Q: The target is the RQC P-site tRNA stabilizing factor from Clostridia: MRLDKFLKLSRLIKRRTVAKEACDKGMVSVNGKVAKAGDILKVGDIIEIDFGTRVIKAEVLDLKEHALKEDAEKMYRLI

The starting antibody Fv is: VH: QVQLKQSGPGLVQPSQSLSITCTVSGFSLTNNFVHWVRQSPGKGLEWLGVIYIKGPTDYNTPFTSRLSINKDNSKSQVFFKMNSLQSNDTAIYYCARAKFLSIYIFDYWGQGTLVTVSA VL: DILLTQSPVILSVSPGERVSFSCRASQSIDYYLHWYQQRTNGSPRLLIKYTNQLVSGIPSRFSGSGSGTDFTLSINSVESEDIADYYCQQTFSLPLTFGAGTKLELK

Computed backbone of the complex, before any changes:
Amino acid sequence: MRLDKFLKLSRLIKRRTVAKEACDKGMVSVNGKVAKAGDILKVGDIIEIDFGTRVIKAEVLDLKEHALKEDAEKMYRLI
Amino acid sequence: QVQLKQSGPGLVQPSQSLSITCTVSGFSLTNNFVHWVRQSPGKGLEWLGVIYIKGPTDYNTPFTSRLSINKDNSKSQVFFKMNSLQSNDTAIYYCARAKFLSIYIFDYWGQGTLVTVSA
Amino acid sequence: DILLTQSPVILSVSPGERVSFSCRASQSIDYYLHWYQQRTNGSPRLLIKYTNQLVSGIPSRFSGSGSGTDFTLSINSVESEDIADYYCQQTFSLPLTFGAGTKLELK
Repeated sequence: MRLDKFLKLSRLIKRRTVAKEACDKGMVSVNGKVAKAGDILKVGDIIEIDFGTRVIKAEVLDLKEHALKEDAEKMYRLI
Repeated sequence: QVQLKQSGPGLVQPSQSLSITCTVSGFSLTNNFVHWVRQSPGKGLEWLGVIYIKGPTDYNTPFTSRLSINKDNSKSQVFFKMNSLQSNDTAIYYCARAKFLSIYIFDYWGQGTLVTVSA
Repeated sequence: DILLTQSPVILSVSPGERVSFSCRASQSIDYYLHWYQQRTNGSPRLLIKYTNQLVSGIPSRFSGSGSGTDFTLSINSVESEDIADYYCQQTFSLPLTFGAGTKLELK
């Protein structure tokens, strides 16, 4: 699953345009490396997001597409 | 060691343009952010803008129409250009580095470039 | 824009004294407040990030505290090398803003 798609579906970044901007600005890392929006994620990957105002660190748990918003939070674990 | 080296002092005529080159060493522009800040007696330290790792920029609102920040990652250079200078633009101009996970905090600064805009 | 107000403008102290620098924000900035030192003819130098995190290589006599709108930088025993201007900076929102500074001088 692409990083930008994961960020949208998981709601780790709630707004779609903000998620794309964050990747394009280099504000997202995967496993310690600055990531691209098109990077392919694996279960167990560590995502870090630096908004300046806050930092989010999350582990990827589930890459299946879910229809329900309740299932979005199950896609990751906050660290 | 991390260094940011700026092009030398400038005397600029009113309504002309200012260009400063910030040459960096000890880090890569593909993994780090560069900001520009100026310091004047009238306004103190004033944030001007940032060039993000991937090339997008944010500018402080008063400068949006006349400021351009660009970079060349392979040459380790960041280019600052500001148009339409007036006497109140007289200041010391700095480039400064920020790291991932602290993208708005400046851990290394250039030596500064004194820019004087003649009356 | 978030205004940062530093006080006093000038601090005059004797070597070995404790000194405190005040920075107040016009709105809550949580803990997103950072401190810089600038010596005469020098560039700013980062001292403390995120209110109280001492930067590597900065002497342990420097400390920071506060939250929300009221923040303090402290030097527990001033040395002659600490003569400088001190600035606070917020990173809570763009545009990034700085305080006007406090000058530290020795008596």

A: All structures and binding effects here are predicted by computer, not measured.

Q: I'll number each chain sequentially, marking the binder's heavy and light chains HC and LC. The first candidate changes HC N to F at position 31, Y to R at 52 and L to R at 101. Is it predicted to bind less well than the start?

A: Yes, far less well, and no reliable pose emerges. HC Y52 originally rests against target K25, and HC L101 against target E48 and V55. Arginine beside K25 could be repelled, though the three changes can't be separated.

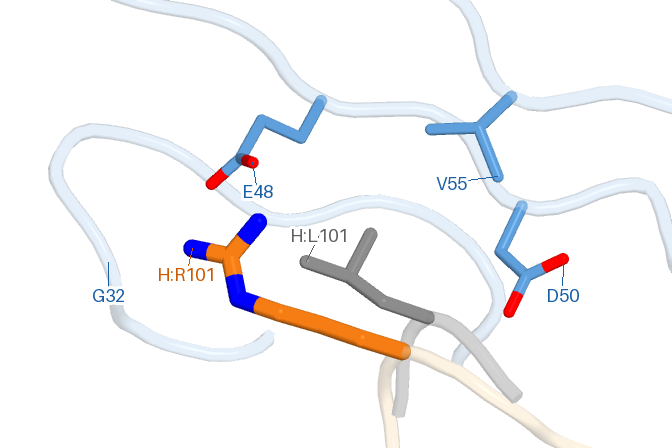
L to R at HC position 101, overlaid on the earlier pose, with the old side chain gray, the new one orange and target E48, D50 and V55 blue. Dashes in these pictures mark polar contacts in a single prediction; the text follows the consensus of the predictions, so the two can differ.

Q: If the HC carried F to V at position 33, P to L at 56 and Y to W at 104, would predicted binding get stronger?

A: No, it would weaken instead. HC L56 still meets target D24 and K25, but HC V33 loses a faint contact and HC W104 no longer settles on target G52. HC F100 also loses target E48 and D50, suggesting a shifted CDR-H3 loop.

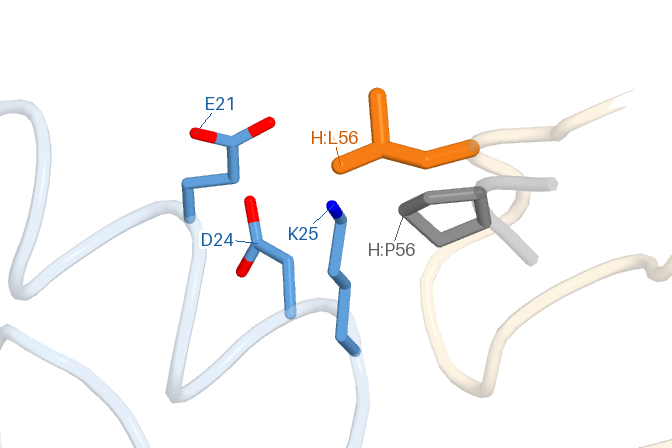
P to L at HC position 56, with target E21, D24 and K25.

Q: What's the verdict on L to N at HC position 101 with Y to L at LC position 32?

A: Favourable: predicted binding improves, making this the working design. HC N101 hydrogen-bonds to target E48, where leucine only packed, and keeps its contacts with target D50 and V55. LC L32 still touches target T53, giving up tyrosine's hydrogen bond there and its contact with target R54. HC K54 gains a bond to the backbone of target C23. The new polar contacts may outweigh the losses.

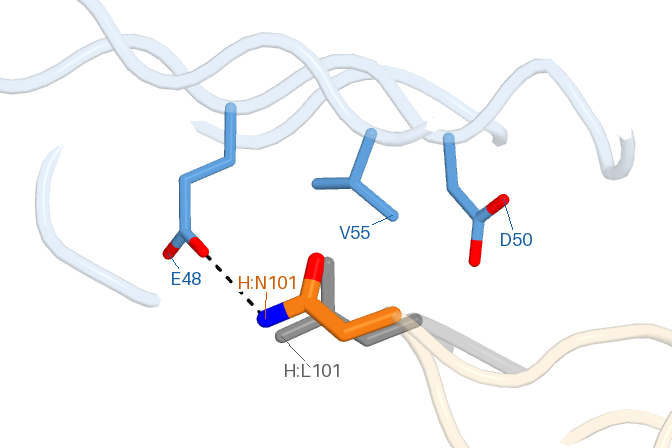
L to N at HC position 101, with target E48, D50 and V55.

Q: Could HC N to D at position 31, D to W at 58 and F to A at 100 weaken the interaction?

A: Yes, a severe weakening is predicted, with no dependable pose. Tryptophan can't replace the salt bridge from HC D58 to target K25, and alanine is too small to cover target M27, V28, S29, E48 and D50 as HC F100 does. Either loss could be costly.

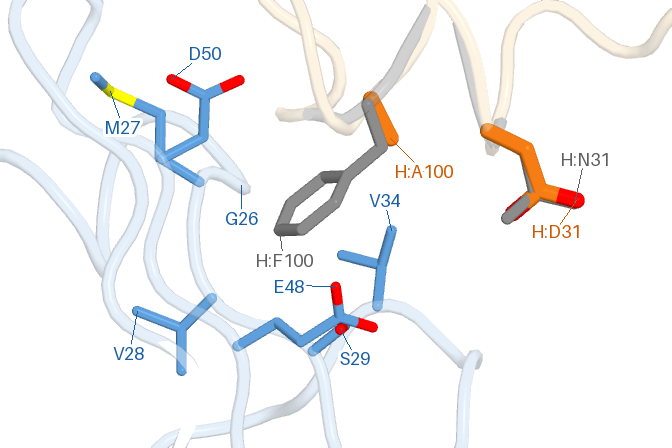
HC F to A at position 100 and N to D at 31, overlaid on the earlier pose beside target M27, S29 and V34.

Q: Is HC Y to F at position 52 with F to W at 100 expected to increase affinity?

A: No; a large decrease is expected. HC F52 stays against target K25, and HC W100 keeps the old contacts while adding a hydrogen bond to the backbone of target G26. However, HC I53 loses its backbone bond to K25, and HC N101 loses target V55. The larger ring may displace its neighbours.

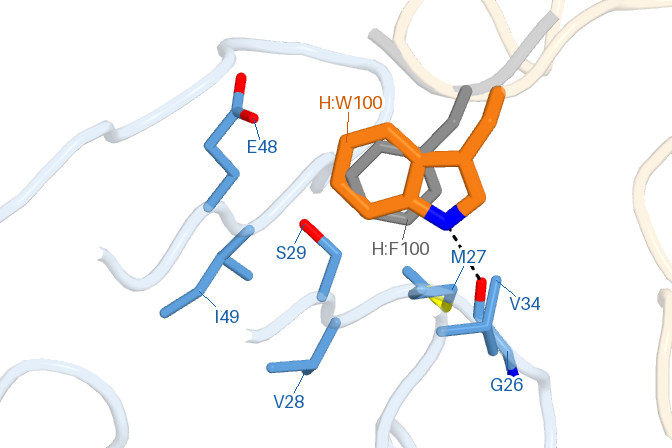
F to W at HC position 100, with target G26, M27, V28 and S29.

Q: What do HC I to F at position 53 and Y to D at 104, plus LC T to D at 91, do to the strength of the complex?

A: They weaken it greatly in the prediction, and the binder sits differently. Both aspartates form salt bridges with target K14, and HC D104 also pairs with target R15. HC F53 bonds to target E21 instead of K25. These charge pairs apparently don't repay leaving the original arrangement.

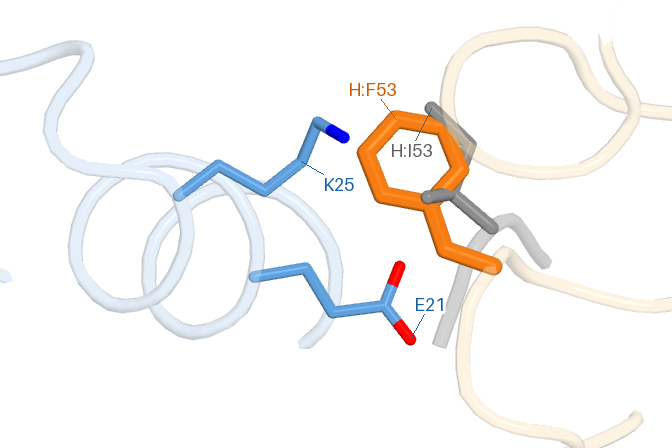
I to F at HC position 53 near target E21 and K25, with the old binder overlaid on the new pose.

Q: With HC P to E at position 56 and D to Y at 58, plus LC L to S at 32, does the candidate bind less well than the working design?

A: Yes, predicted binding is much poorer and its placement uncertain. The salt bridge to target K25 loses its acid, while HC E56 would put negative charge beside target D24. Serine also offers target T53 less packing surface.

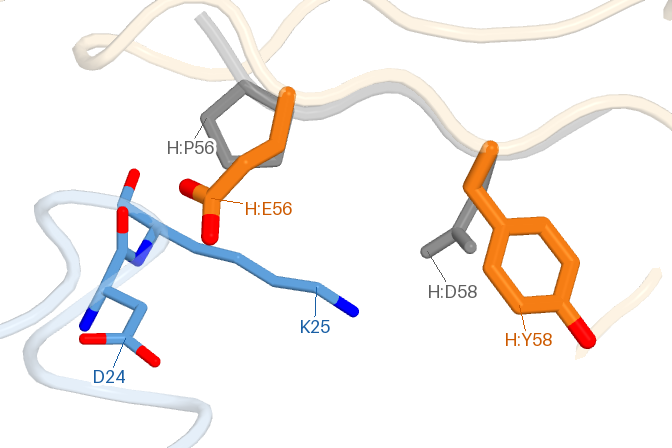
HC P to E at position 56 and D to Y at 58, overlaid on the earlier pose beside target D24 and K25.

Q: If the HC carried Y to E at position 52, I to V at 53 and N to I at 101, would binding get stronger?

A: No, it is predicted to weaken sharply, without a settled pose. Glutamate might seem to suit target K25, but it removes the ring lying against that lysine. Isoleucine's side chain also can't make asparagine's hydrogen bond to target E48.

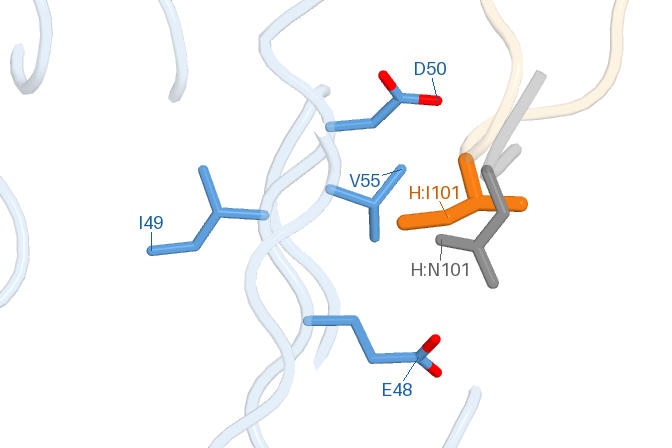
N to I at HC position 101, overlaid on the earlier pose beside target E48, D50 and V55.

Q: What's the verdict on HC N to V at position 31 and Y to F at 104?

A: Unfavourable, with weaker predicted binding. HC V31 still grazes target V34, and HC F104 still covers target G52. HC N101 loses target V55, but otherwise the contacts explain little.

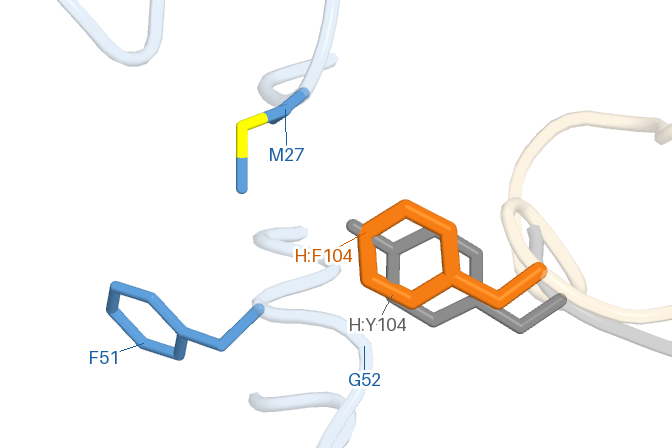
Y to F at HC position 104, with target M27, F51 and G52.

Q: Could HC Y to H at position 52 and F to Y at 100 weaken the interaction?

A: Yes, weakening is predicted. HC H52 keeps target K25, but HC Y100 trades phenylalanine's broad patch for target S29 and G32 alone, perhaps to accommodate its hydroxyl. HC N101 loses target D50 and V55. New hydrogen bonds from HC N31 to the target backbone at G32 and V34 apparently don't compensate.

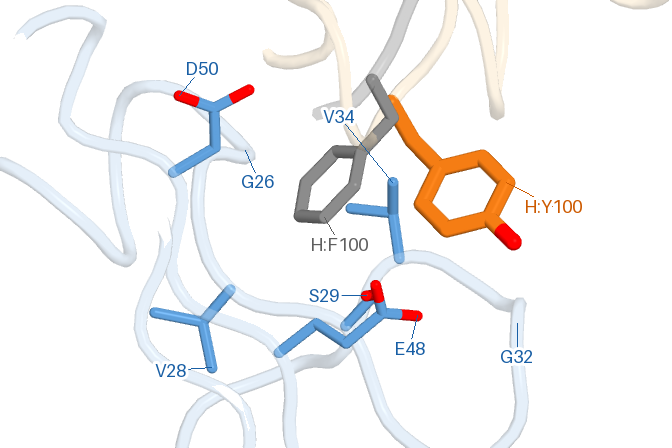
F to Y at HC position 100, with target S29, G32, E48 and D50.

Q: Is HC Y to F at position 52 with F to L at 100 expected to raise affinity?

A: No; a steep drop is expected. HC F52 retains target K25 and HC F33 gains packing against target G26, but HC L100 reaches only target S29 and V34, and HC N101 loses target V55. Phenylalanine may fit position 100 best, although the leucine, tyrosine and tryptophan candidates all alter HC position 52 too.

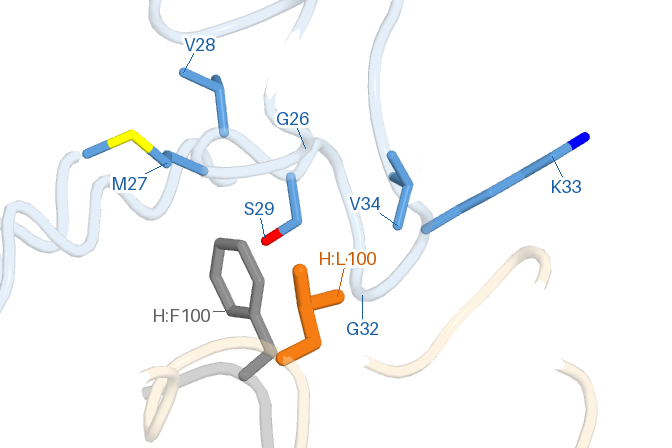
F to L at HC position 100, with target M27, S29 and V34.

Q: What do HC P to L at position 56 and Y to A at 104, plus LC L to Y at 32, do to the complex?

A: They greatly reduce its predicted strength, leaving no trustworthy pose. HC L56 and LC Y32 each contact the target in earlier designs, so suspicion falls on removing the HC Y104 ring from target G52, though that change isn't isolated.

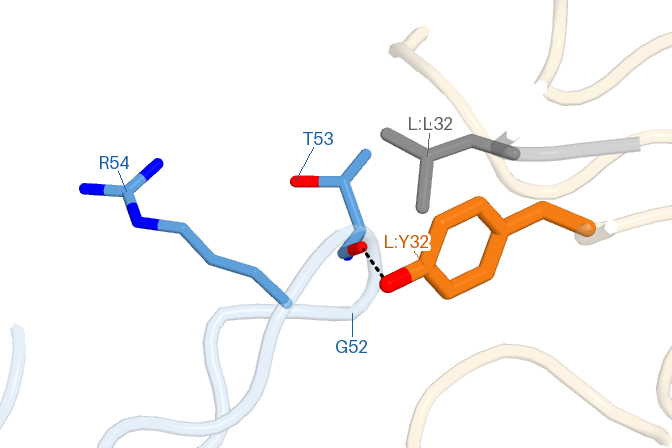
L to Y at LC position 32, with target G52, T53 and R54.

Q: Does a candidate with HC I to D at position 53, F to L at 100 and I to F at 103 bind less well?

A: Yes, far less well by prediction, and it can't be placed reliably. Three hydrophobic contacts change together: HC I53 on target V34, and HC F100 and I103 around target M27 and D50. Aspartate probably suits the nonpolar valine poorly.

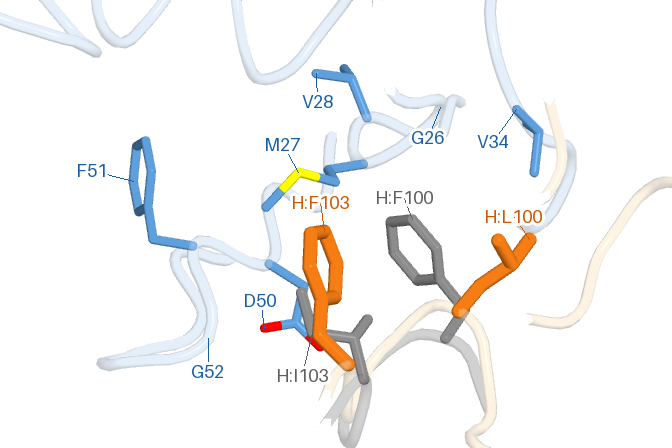
HC F to L at position 100 and I to F at 103, overlaid on the earlier pose beside target M27, D50 and G52.

Q: With HC I to V at position 53 and I to F at 103, plus LC F to L at 92, would binding strengthen?

A: No, modelled binding falls steeply, again with no clear pose. LC F92 only brushes target T53, whereas HC I103 nestles against target M27, D50 and G52. A ring may be too bulky there, but both candidates carrying it also change HC I53.

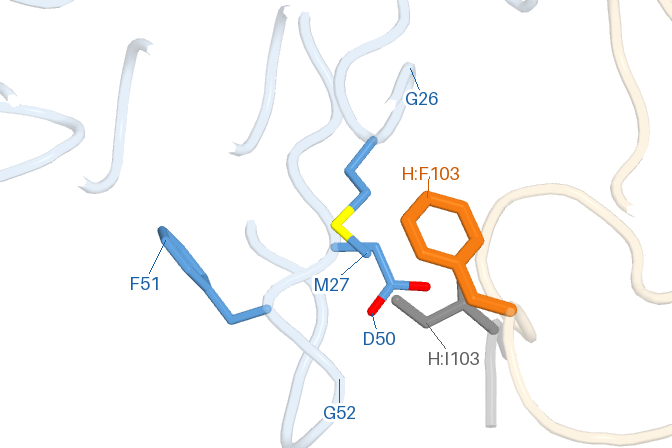
I to F at HC position 103, with target M27, D50 and G52.

Q: What's the verdict on HC K to R at position 54 and S to G at 102, plus LC Y to I at 31?

A: Favourable: predicted binding improves, and all three enter the working design. HC R54 keeps packing against target D24, K25 and G26 and reaches target K36, despite their like charges, but loses lysine's bonds to the target backbone at C23 and A35. HC G102 keeps the backbone bond to target D50, which needs no side chain. LC I31 drops a marginal contact with target T53. These contacts don't readily explain the gain.

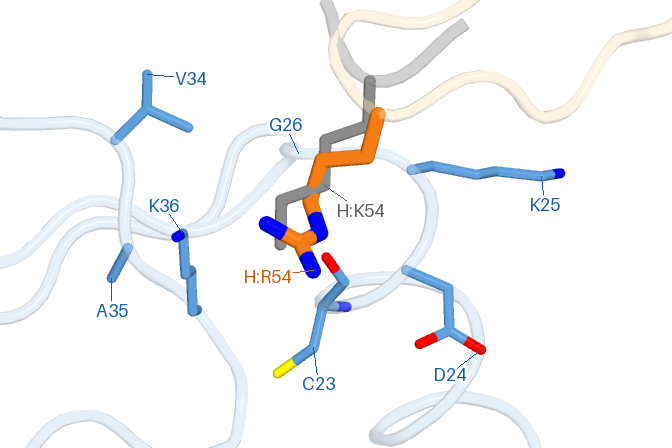
K to R at HC position 54, with target D24, K25, G26 and K36.

Q: Could HC F to M at position 33, N to L at 101 and I to V at 105 weaken the interaction?

A: Unlikely; they are predicted to strengthen it, and all are kept. The restored HC L101 gives up the hydrogen bond to target E48, regains target V55 and keeps its backbone bond to target D50. HC R54 adds a backbone bond with target K25. HC M33 and V105 make no lasting target contact, so any contribution is probably indirect.

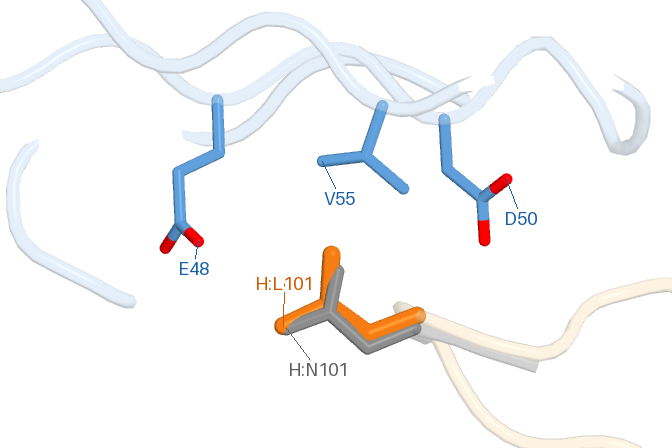
N to L at HC position 101, with target E48, D50 and V55.

Q: Which design comes out best overall?

A: This last one, with a confidently modelled interface and far better predicted binding than the start. It carries HC M33, R54, G102 and V105, with LC I31 and L32: VH: QVQLKQSGPGLVQPSQSLSITCTVSGFSLTNNMVHWVRQSPGKGLEWLGVIYIRGPTDYNTPFTSRLSINKDNSKSQVFFKMNSLQSNDTAIYYCARAKFLGIYVFDYWGQGTLVTVSA VL: DILLTQSPVILSVSPGERVSFSCRASQSIDILLHWYQQRTNGSPRLLIKYTNQLVSGIPSRFSGSGSGTDFTLSINSVESEDIADYYCQQTFSLPLTFGAGTKLELK

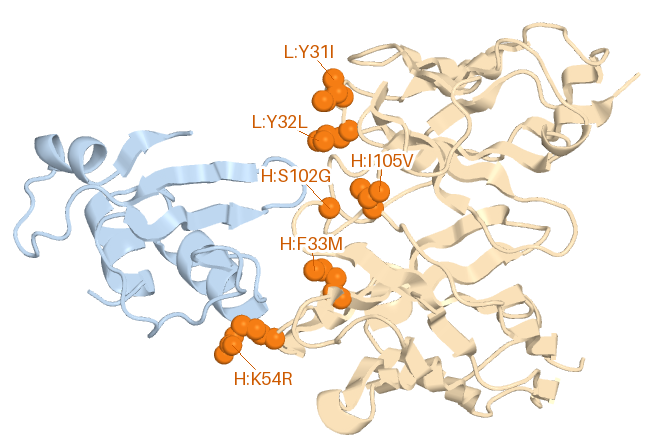
The final complex, with the target pale blue, the binder pale orange and side chains that differ from the start as orange spheres.

Q: What does this target want from a binder?

A: The predictions favour two HC contact patches. CDR-H2 surrounds target K25 with an aromatic Y52, an acidic D58 and backbone bonds from hydrophobic I53 and long, basic R54, with compact P56 alongside. CDR-H3 spreads F100 across target M27 to S29, bonds to target D50 through the backbone of positions 101 to 103, and covers target G52 with branched I103 and aromatic Y104. HC position 101 accepts leucine or asparagine, HC 102 can be tiny, and leucine suffices at LC 32.

Because changes come in groups, individual blame is uncertain. Still, the predictions favour leaving HC Y52, I53, P56, D58, F100, I103 and Y104 intact, avoiding even similar rings at the aromatic positions, and not trading backbone bonds for new contacts elsewhere.